# Mutating a nanobody against a HEPN domain-containing protein

The target, a HEPN domain-containing protein from Alphaproteobacteria: MTPQAEASLVRARRDIDEARLIASLGLHGQAARSAYYAAFHAAEALIVERTGRIAKTHRGVHATFSRVTMDGDPGDRELWRTLPDAYRYKELADYSIDPDAIVRDTAAATLIDDATRFVARVAEMLAPPPSEA

The starting nanobody (VHH): EVQLAESGGGLVEPGGSLRLSCAASGRTFSDYSMGWGRQAPGKQRELVATITFRGNTYYVDSVKGRFTISRDNAKNTVYLQMNSLKPEDTAVYYCNAARLLPSGGVEQSWGQGTQVTVSS

This is the structural model for those sequences.
């Protein structure tokens, strides 16, 4: 795993921690936004590891991530939907006057769980193969 | 466990400013997300502002643009700068400290409160 990919995973894990904390404080819209950025930075980690490049836009990350995971395990397809699905909440948080009045606690909790699994799965894919060394 | 001591409350005219301080002791301050809640007479306590251990800030809509939360990790202190104060800001203001537990839960501590009164 390259230093750039590792840095993106560290960022992703920090975003999960922040999302959980602020959700517990009732900031569900901001928590959903942080959950999106966790998935986003995990996607960036996989992209930079597989392609050597960093996409410059949210849509670039989404498209490239879809491309580099296309031939992977079909069991991951539903989990990968986390990235585009969570993006809608990032837009709500950025665009709304009061995103925490709009986003429900159950939606934030679901996104946080999904993003946690997304980050963990990417980390697995980037880890050294077990026991081969 | 963390101990919290608020100060800086008082009486101020509408349109005025106050700066609240909260000194923390007992555990490493930099591990905590710090915040302020307030409780007006006959109302439930509401979150006002939060600053996470990473420095990200969050506000409720009623105070955005008027209040600023900040922290000084060297002094183990969190501040709330309150500008353009309105009578509806009258409340007891409580310092809050929160951190994630290894178990996945959130530990919260609250201070004793400091009174802010906005009155002509």
């Amino acid at each position: 795993m390259t230093p750039q990919a590792e840095a993106s995973l560290v960022r992703a894990r920090r975003d999960i921690d922040e999302a959980r904390l602020i959700a517990s404080l009732g900031l569900h819209g901001q928590a959903a936004r942080s959950a999106y950025y966790a998935a986003f930075h995990a996607a960036e980690a996989l992209i930079v590891e597989r392609t050597g490049r960093i996409a410059k836009t949210h849509r670039g990350v989404h498209a490239t991530f879809s491309r580099v995971t296309m031939d992977g395990d079909p069991g991951d397809r539903e989990l990968w939907r986390t990235l585009p699905d969570a993006y809608r909440y990032k837009e709500l948080a950025d665009y709304s006057i009061d995103p925490d009045a709009i986003v429900r606690d159950t939606a934030a909790a679901t996104l946080i769980d999904d993003a946690t699994r997304f980050v963990a799965r990417v980390a697995e894919m980037l880890a050294p193969p077990p026991s081969e060394a | 466990e963390v101990q919290l001591a608020e100060s800086g409350g008082g009486l101020v005219e509408p349109g005025g400013s106050l700066r609240l301080s909260c000194a923390a002791s007992g555990r490493t301050f930099s591990d905590y997300s710090m915040g302020w809640g307030r409780q007006a007479p006959g109302k439930q306590r509401e979150l006002v502002a939060t600053i996470t251990f990473r420095g990200n800030t969050y506000y409720v809509d009623s105070v955005k643009g008027r209040f600023t939360i900040s922290r000084d990790n060297a002094k183990n202190t969190v501040y709330l700068q309150m500008n353009s104060l309105k009578p509806e800001d009258t409340a007891v203001y409580y310092c809050n400290a929160a951190r994630l537990l290894p178990s996945g839960g959130v530990e919260q501590s609250w201070g004793q409160g400091t009174q802010v009164t906005v009155s002509s």

The site was a mostly helical stretch of the target, with charged Arg14, Asp17, Glu18 and Arg20 beside hydrophobic Leu21, Ile22, Leu25 and Leu27. Numbering is sequential along each chain, not an antibody scheme. Every structure and binding effect here was computed rather than measured. All mutations were in the nanobody, and each mutant was built on and compared with the best design so far, the incumbent.

## Arg54Gln and Asn56Tyr

In CDR2, Arg54 hydrogen-bonded to the backbone of target Arg14 and formed salt bridges with target Asp15 and Glu18. Asn56 also hydrogen-bonded to that glutamate. Together, the mutations were predicted to be very detrimental to binding. No reliable pose emerged, perhaps because Glu18 had lost both partners at once.

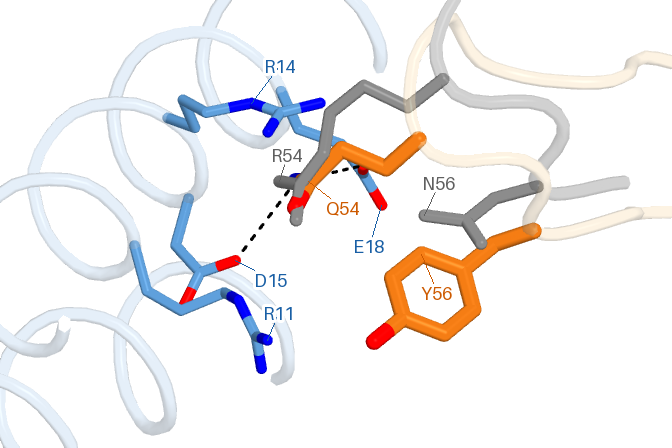
Arg54Gln and Asn56Tyr near target Arg14, Asp15 and Glu18, with old side chains gray, new ones orange and target residues blue. Only one of the repeated predictions is pictured each time, with dashes for its possible hydrogen bonds; only those that persist from model to model count as bonds in the text.

## Thr52His and Tyr58Arg

Both original CDR2 residues hydrogen-bonded to target Glu18, and Tyr58 also lay against target Ile22, Leu27 and Gln30. The modelled interaction lost a great deal of strength against the incumbent. The mutant could not be placed with confidence. Histidine and arginine can both pair with a carboxylate, so the trouble may have been shape.

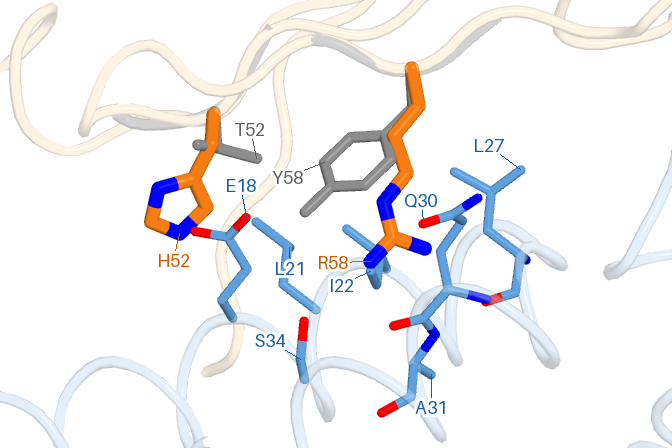
Thr52His and Tyr58Arg, laid onto the earlier pose, near target Glu18, Ile22, Leu27 and Gln30.

## Tyr32Gln

Tyr32, in CDR1, had no consistent contact with the target. The predicted call was enhanced binding, and this became the incumbent. Gln32 made no lasting contact either, but nanobody Thr50 now met target Leu25. The benefit was presumably indirect, perhaps a small shift in how the nanobody sat.

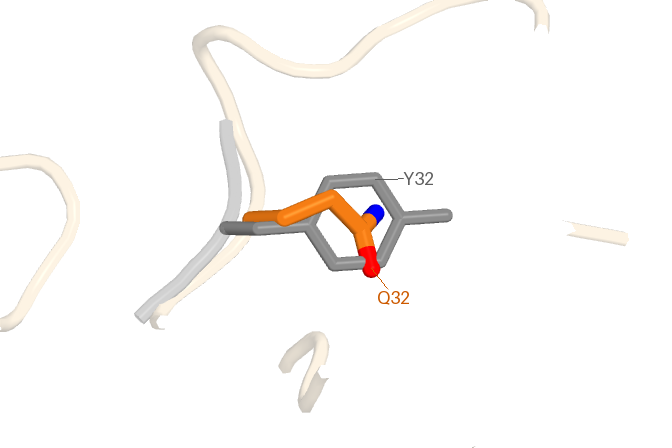
Tyr32Gln, with no target residue close enough to draw.

## Arg54Lys and Leu100Thr

In the new incumbent, Arg54 rested against target Arg14, putting two positive charges close together. Leu100, in CDR3, packed against target Asp17 and Arg20. This mutant was expected to bind far less avidly, and it gave no dependable pose. Lysine kept the positive charge while threonine offered less nonpolar surface, and either could have mattered.

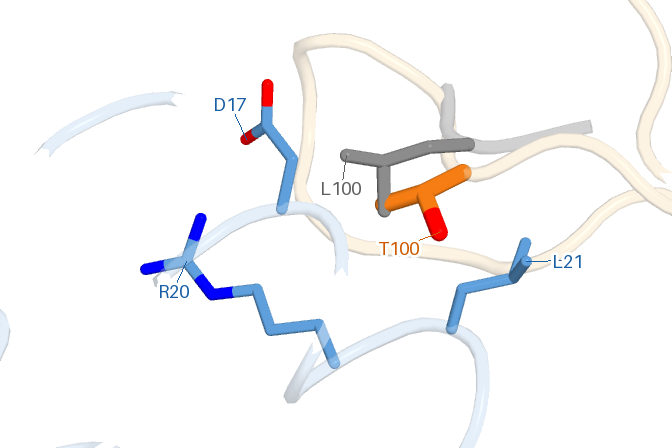
Arg54Lys and Leu100Thr, with the Leu100Thr site shown on the earlier pose near target Asp17, Arg20 and Leu21.

## Ser33Ala and Arg54Phe

Ser33, in CDR1, touched target Leu21, and Arg54 still crowded target Arg14. What followed in the prediction was stronger binding, so both mutations were kept. Ala33 only grazed Leu21, while Phe54 lay across target Arg14, Asp17 and Glu18. A neutral ring plausibly relieved the repulsion and covered the aliphatic stems of these charged residues, though its contribution was not separated from that of Ala33.

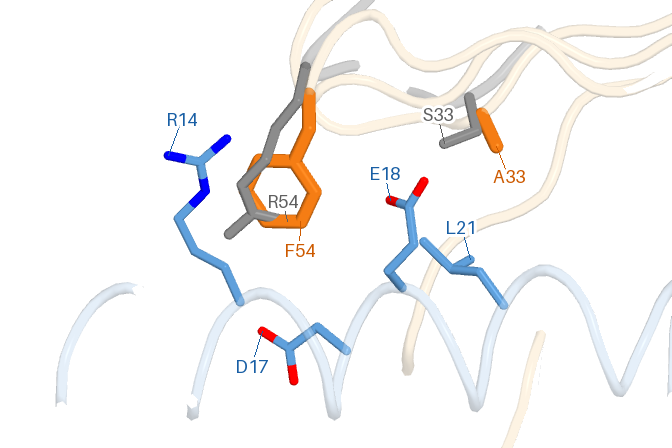
Ser33Ala and Arg54Phe with target Arg14, Asp17, Glu18 and Leu21.

## Phe54Asn and Gln108Glu

Phe54 covered target Arg14, Asp17 and Glu18, while Gln108, in CDR3, brushed target Ser24 and Leu25. This pair was predicted to be detrimental to binding. Asn54 hydrogen-bonded to Arg14 and Glu18 but no longer reached Asp17, and Glu108 just grazed Leu25. Exposed hydrogen bonds compete with water and may not have repaid the loss of the ring. A charge beside leucine could also have hurt.

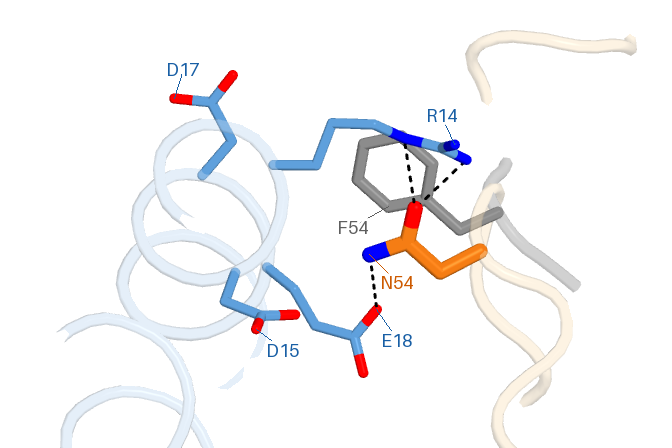
Phe54Asn near target Arg14, Asp15, Asp17 and Glu18.

## Ala98Phe and Gln108Val

Both CDR3 residues made only light contact, Ala98 with target Leu21 and Gln108 with target Ser24 and Leu25. The computed interaction lost strength against the incumbent.

Phe98 packed against Leu21 and Leu25, while Val108 had no stable contact. Nanobody Phe53 and Phe54 picked up target Arg14 and Arg11, respectively, but framework Leu47 lost target Leu27, and Tyr58 stopped packing against target Glu18. The added bulk may have tilted the nanobody off its existing contacts.

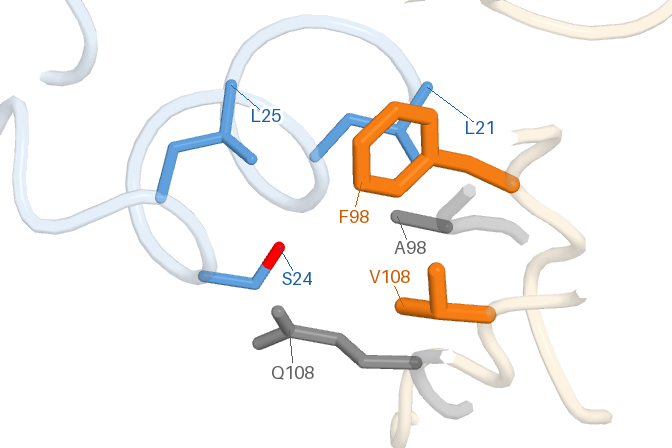
Ala98Phe and Gln108Val with target Leu21, Ser24 and Leu25.

## Gln108Ala

Gln108 sat at the edge of target Ser24 and Leu25. The predicted call for this single mutation was sharply reduced binding. Ala108 had no consistent contact in this background, but losing so light a touch hardly explained so large a drop.

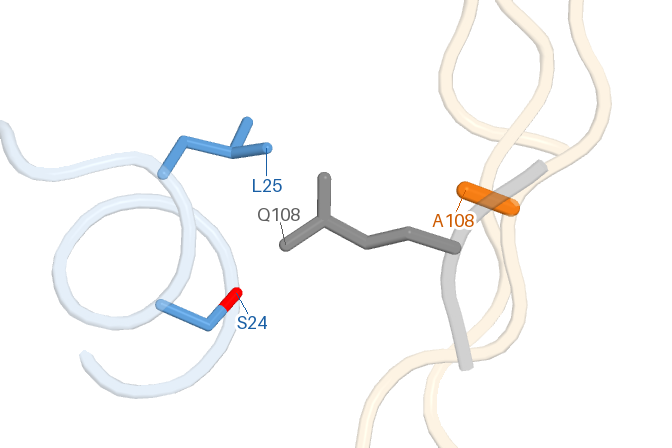
Gln108Ala beside target Ser24 and Leu25.

## Asp31Pro and Phe53Ser

Asp31, in CDR1, made no regular contact, while Phe53, in CDR2, leaned on target Leu21. The mutant was expected to bind more avidly and took over as incumbent. Neither new residue held a contact, but nanobody Gln32 now reached Leu21. Proline may have stiffened CDR1, or removing the ring may have made room for it.

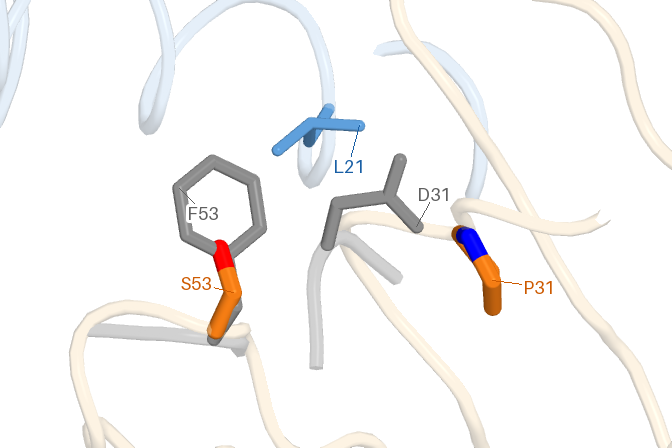
Asp31Pro and Phe53Ser, with target Leu21 drawn.

## Thr52Arg and Phe54Tyr

Thr52 hydrogen-bonded to target Glu18, and in this incumbent Phe54 covered target Arg14 and Asp17. The result was a predicted impairment of binding.

Arg52 formed a salt bridge with Glu18 and reached target Leu21 and Ile22, while Tyr54 kept only Arg14. Meanwhile nanobody Tyr58 lost its hydrogen bond to Glu18 and its packing against Glu18 and Ile22. The long arginine probably displaced it, so the salt bridge came at a neighbor's expense.

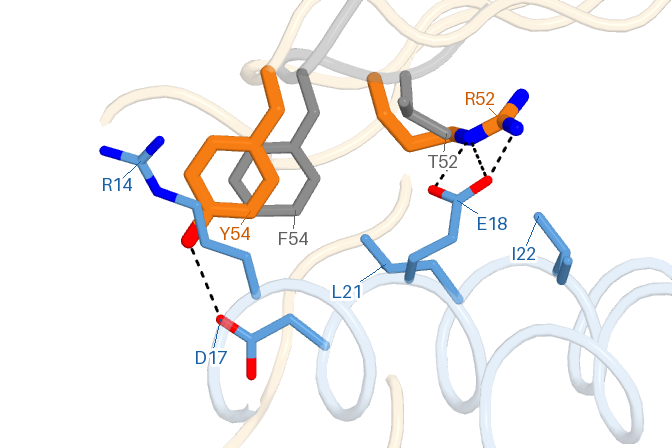
Thr52Arg and Phe54Tyr with target Arg14, Asp17, Glu18, Leu21 and Ile22.

## Tyr59Val and Gln108Ala

Tyr59, in CDR2, skimmed target Gln30, and Gln108 by now hydrogen-bonded to the backbone of target Ser24. Applied to this incumbent, the pair was predicted to be beneficial, and both mutations were carried forward.

Val59 made no persistent contact, and Ala108 sat against Ser24. Nanobody Leu47 gained target Gly26, Asn96 gained target Leu25, and Thr50 moved from Leu25 to target Leu27, suggesting a closer fit around that loop. Gln108Ala alone had fared badly earlier, so its effect seemed to depend on Val59, on Pro31 and Ser53, or on some combination.

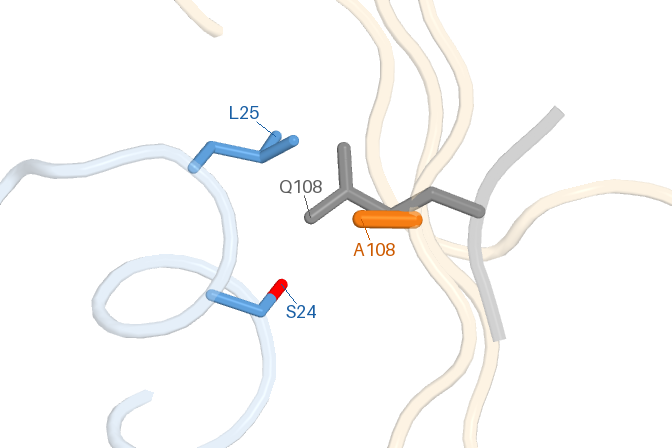
Gln108Ala with target Ser24 and Leu25.

## Asn56Phe and Leu100Pro

Asn56 hydrogen-bonded to target Glu18, and Leu100 spanned target Asp17, Arg20 and Leu21. The modelled interaction was far weaker than the incumbent's, with no trustworthy pose. Phenylalanine cannot supply that hydrogen bond, and proline could have bent CDR3 as well as shortening its reach.

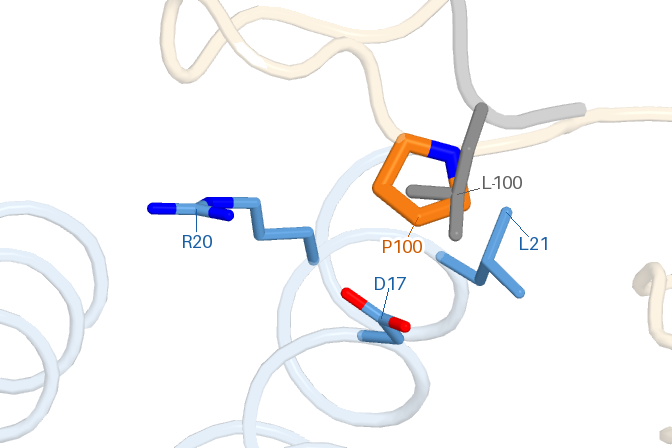
Leu100Pro near target Asp17, Arg20 and Leu21.

## Thr50Val and Gly104Leu

Thr50, in CDR2, rested on target Leu27, and Gly104, in CDR3, grazed target Arg20. The predicted call was greatly reduced binding. Val50 touched target Leu25 as well as Leu27, Leu104 still only grazed Arg20, and nanobody Leu47 lost target Gly26. These modest changes left the size of the drop unexplained, although CDR3 may have needed glycine's flexibility.

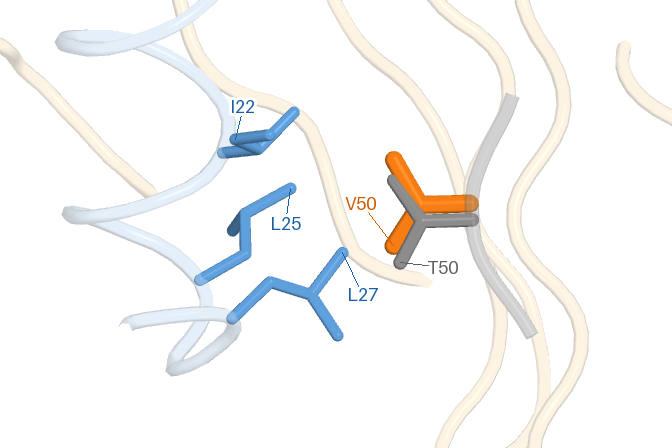
Thr50Val with target Ile22, Leu25 and Leu27.

## Ala98Tyr

Ala98 now sat against target Leu25. This mutant was expected to bind much less avidly than the incumbent. Tyr98 reached both target Leu21 and Leu25, but nanobody Leu47 lost target Gly26 and Leu27, and Thr50 lost Leu27 too. This echoed the Phe98 mutant without a second mutation to confuse things: a ring here seemed to wedge the nanobody away from the target loop.

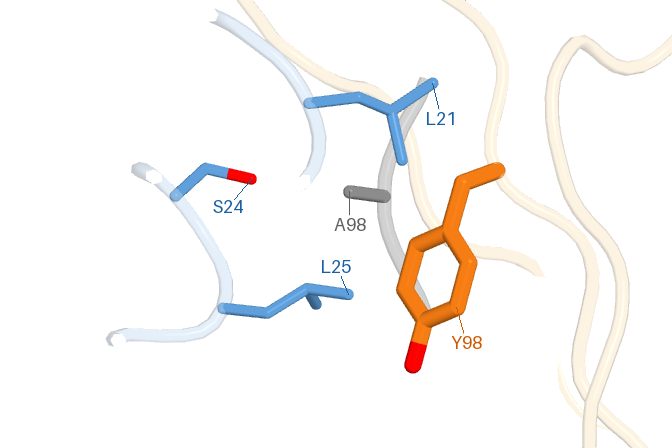
Ala98Tyr with target Leu21, Ser24 and Leu25.

## Thr52Lys

Thr52 still packed against and hydrogen-bonded to target Glu18. What followed the mutation was a severe predicted impairment, and no convincing pose was found. Charge complementarity was apparently not enough, probably because this spot called for a short hydrogen-bond donor.

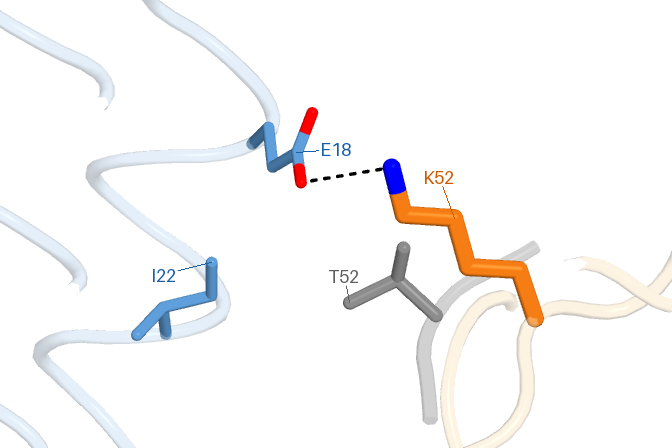
Thr52Lys near target Glu18 and Ile22.

## Thr52Asn and Asn96Arg

Thr52 held target Glu18, and Asn96, at the base of CDR3, touched target Leu25. The pair was predicted to be very detrimental, and the pose was uncertain. Asparagine may not have reproduced threonine's hydroxyl geometry, or arginine may have been too large and charged beside Leu25.

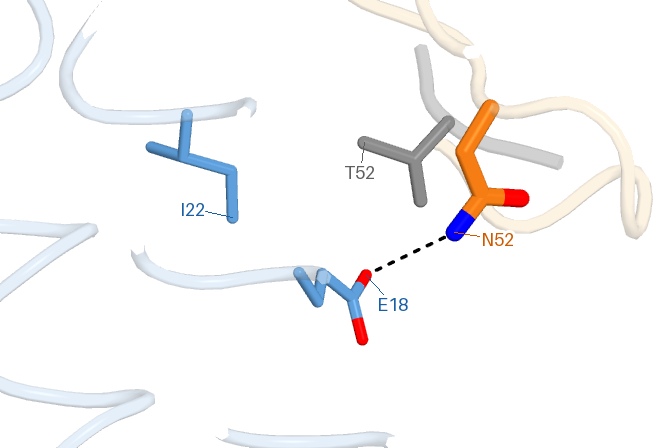
Thr52Asn near target Glu18 and Ile22.

## Phe54Leu and Tyr58Ile

Phe54 covered target Arg14, Asp17 and Glu18, while Tyr58 hydrogen-bonded to Glu18 and lay along target Ile22, Leu27 and Gln30. The computed interaction lost much of its strength, leaving no well-defined pose. Both replacements were hydrophobic, but they lacked the flat rings, and isoleucine had no hydroxyl for Glu18.

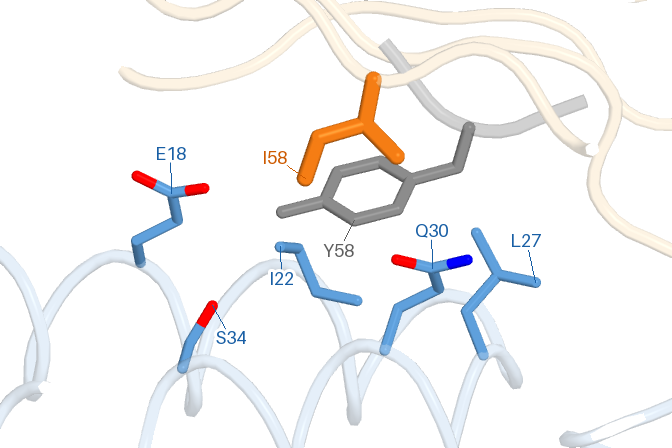
Phe54Leu and Tyr58Ile, showing the Tyr58Ile site with target Glu18, Ile22, Leu27, Gln30 and Ser34.

## The final design and what the target wants

The best design overall carried Asp31Pro, Tyr32Gln, Ser33Ala, Phe53Ser, Arg54Phe, Tyr59Val and Gln108Ala. It had a confidently modelled interface and was predicted to bind far better than the starting nanobody.

Its sequence: EVQLAESGGGLVEPGGSLRLSCAASGRTFSPQAMGWGRQAPGKQRELVATITSFGNTYVVDSVKGRFTISRDNAKNTVYLQMNSLKPEDTAVYYCNAARLLPSGGVEASWGQGTQVTVSS

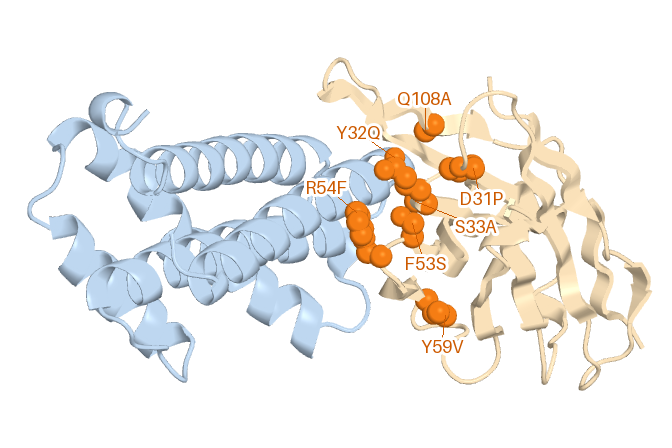
The final complex, with the target pale blue, the nanobody pale orange and side chains that differ from the start as orange spheres.

The predictions favored surrounding target Glu18 with neutral hydrogen-bond donors: nanobody Thr52, Asn56 and Tyr58. Every mutant that changed one of them fell behind, although only Thr52 was changed on its own. Next door, the preferred design laid a neutral ring, Phe54, over target Arg14, Asp17 and Glu18.

On the hydrophobic patch, the predictions favored small or aliphatic side chains. Nanobody Leu100 and Val106 covered target Arg20 and Leu21, with Gln32 and Ala33 also against Leu21. Nanobody Leu47, Thr50, Asn96 and Ala98 fitted around target Leu25 to Leu27, and framework Asp61 touched target Ile97. Ala108 sat against target Ser24, but succeeded only alongside other mutations.

The things to avoid, by these predictions, were long cationic side chains at nanobody position 52, aromatic rings at 98, and any new contact that cost the existing hold on target Glu18 or the Gly26 and Leu27 loop.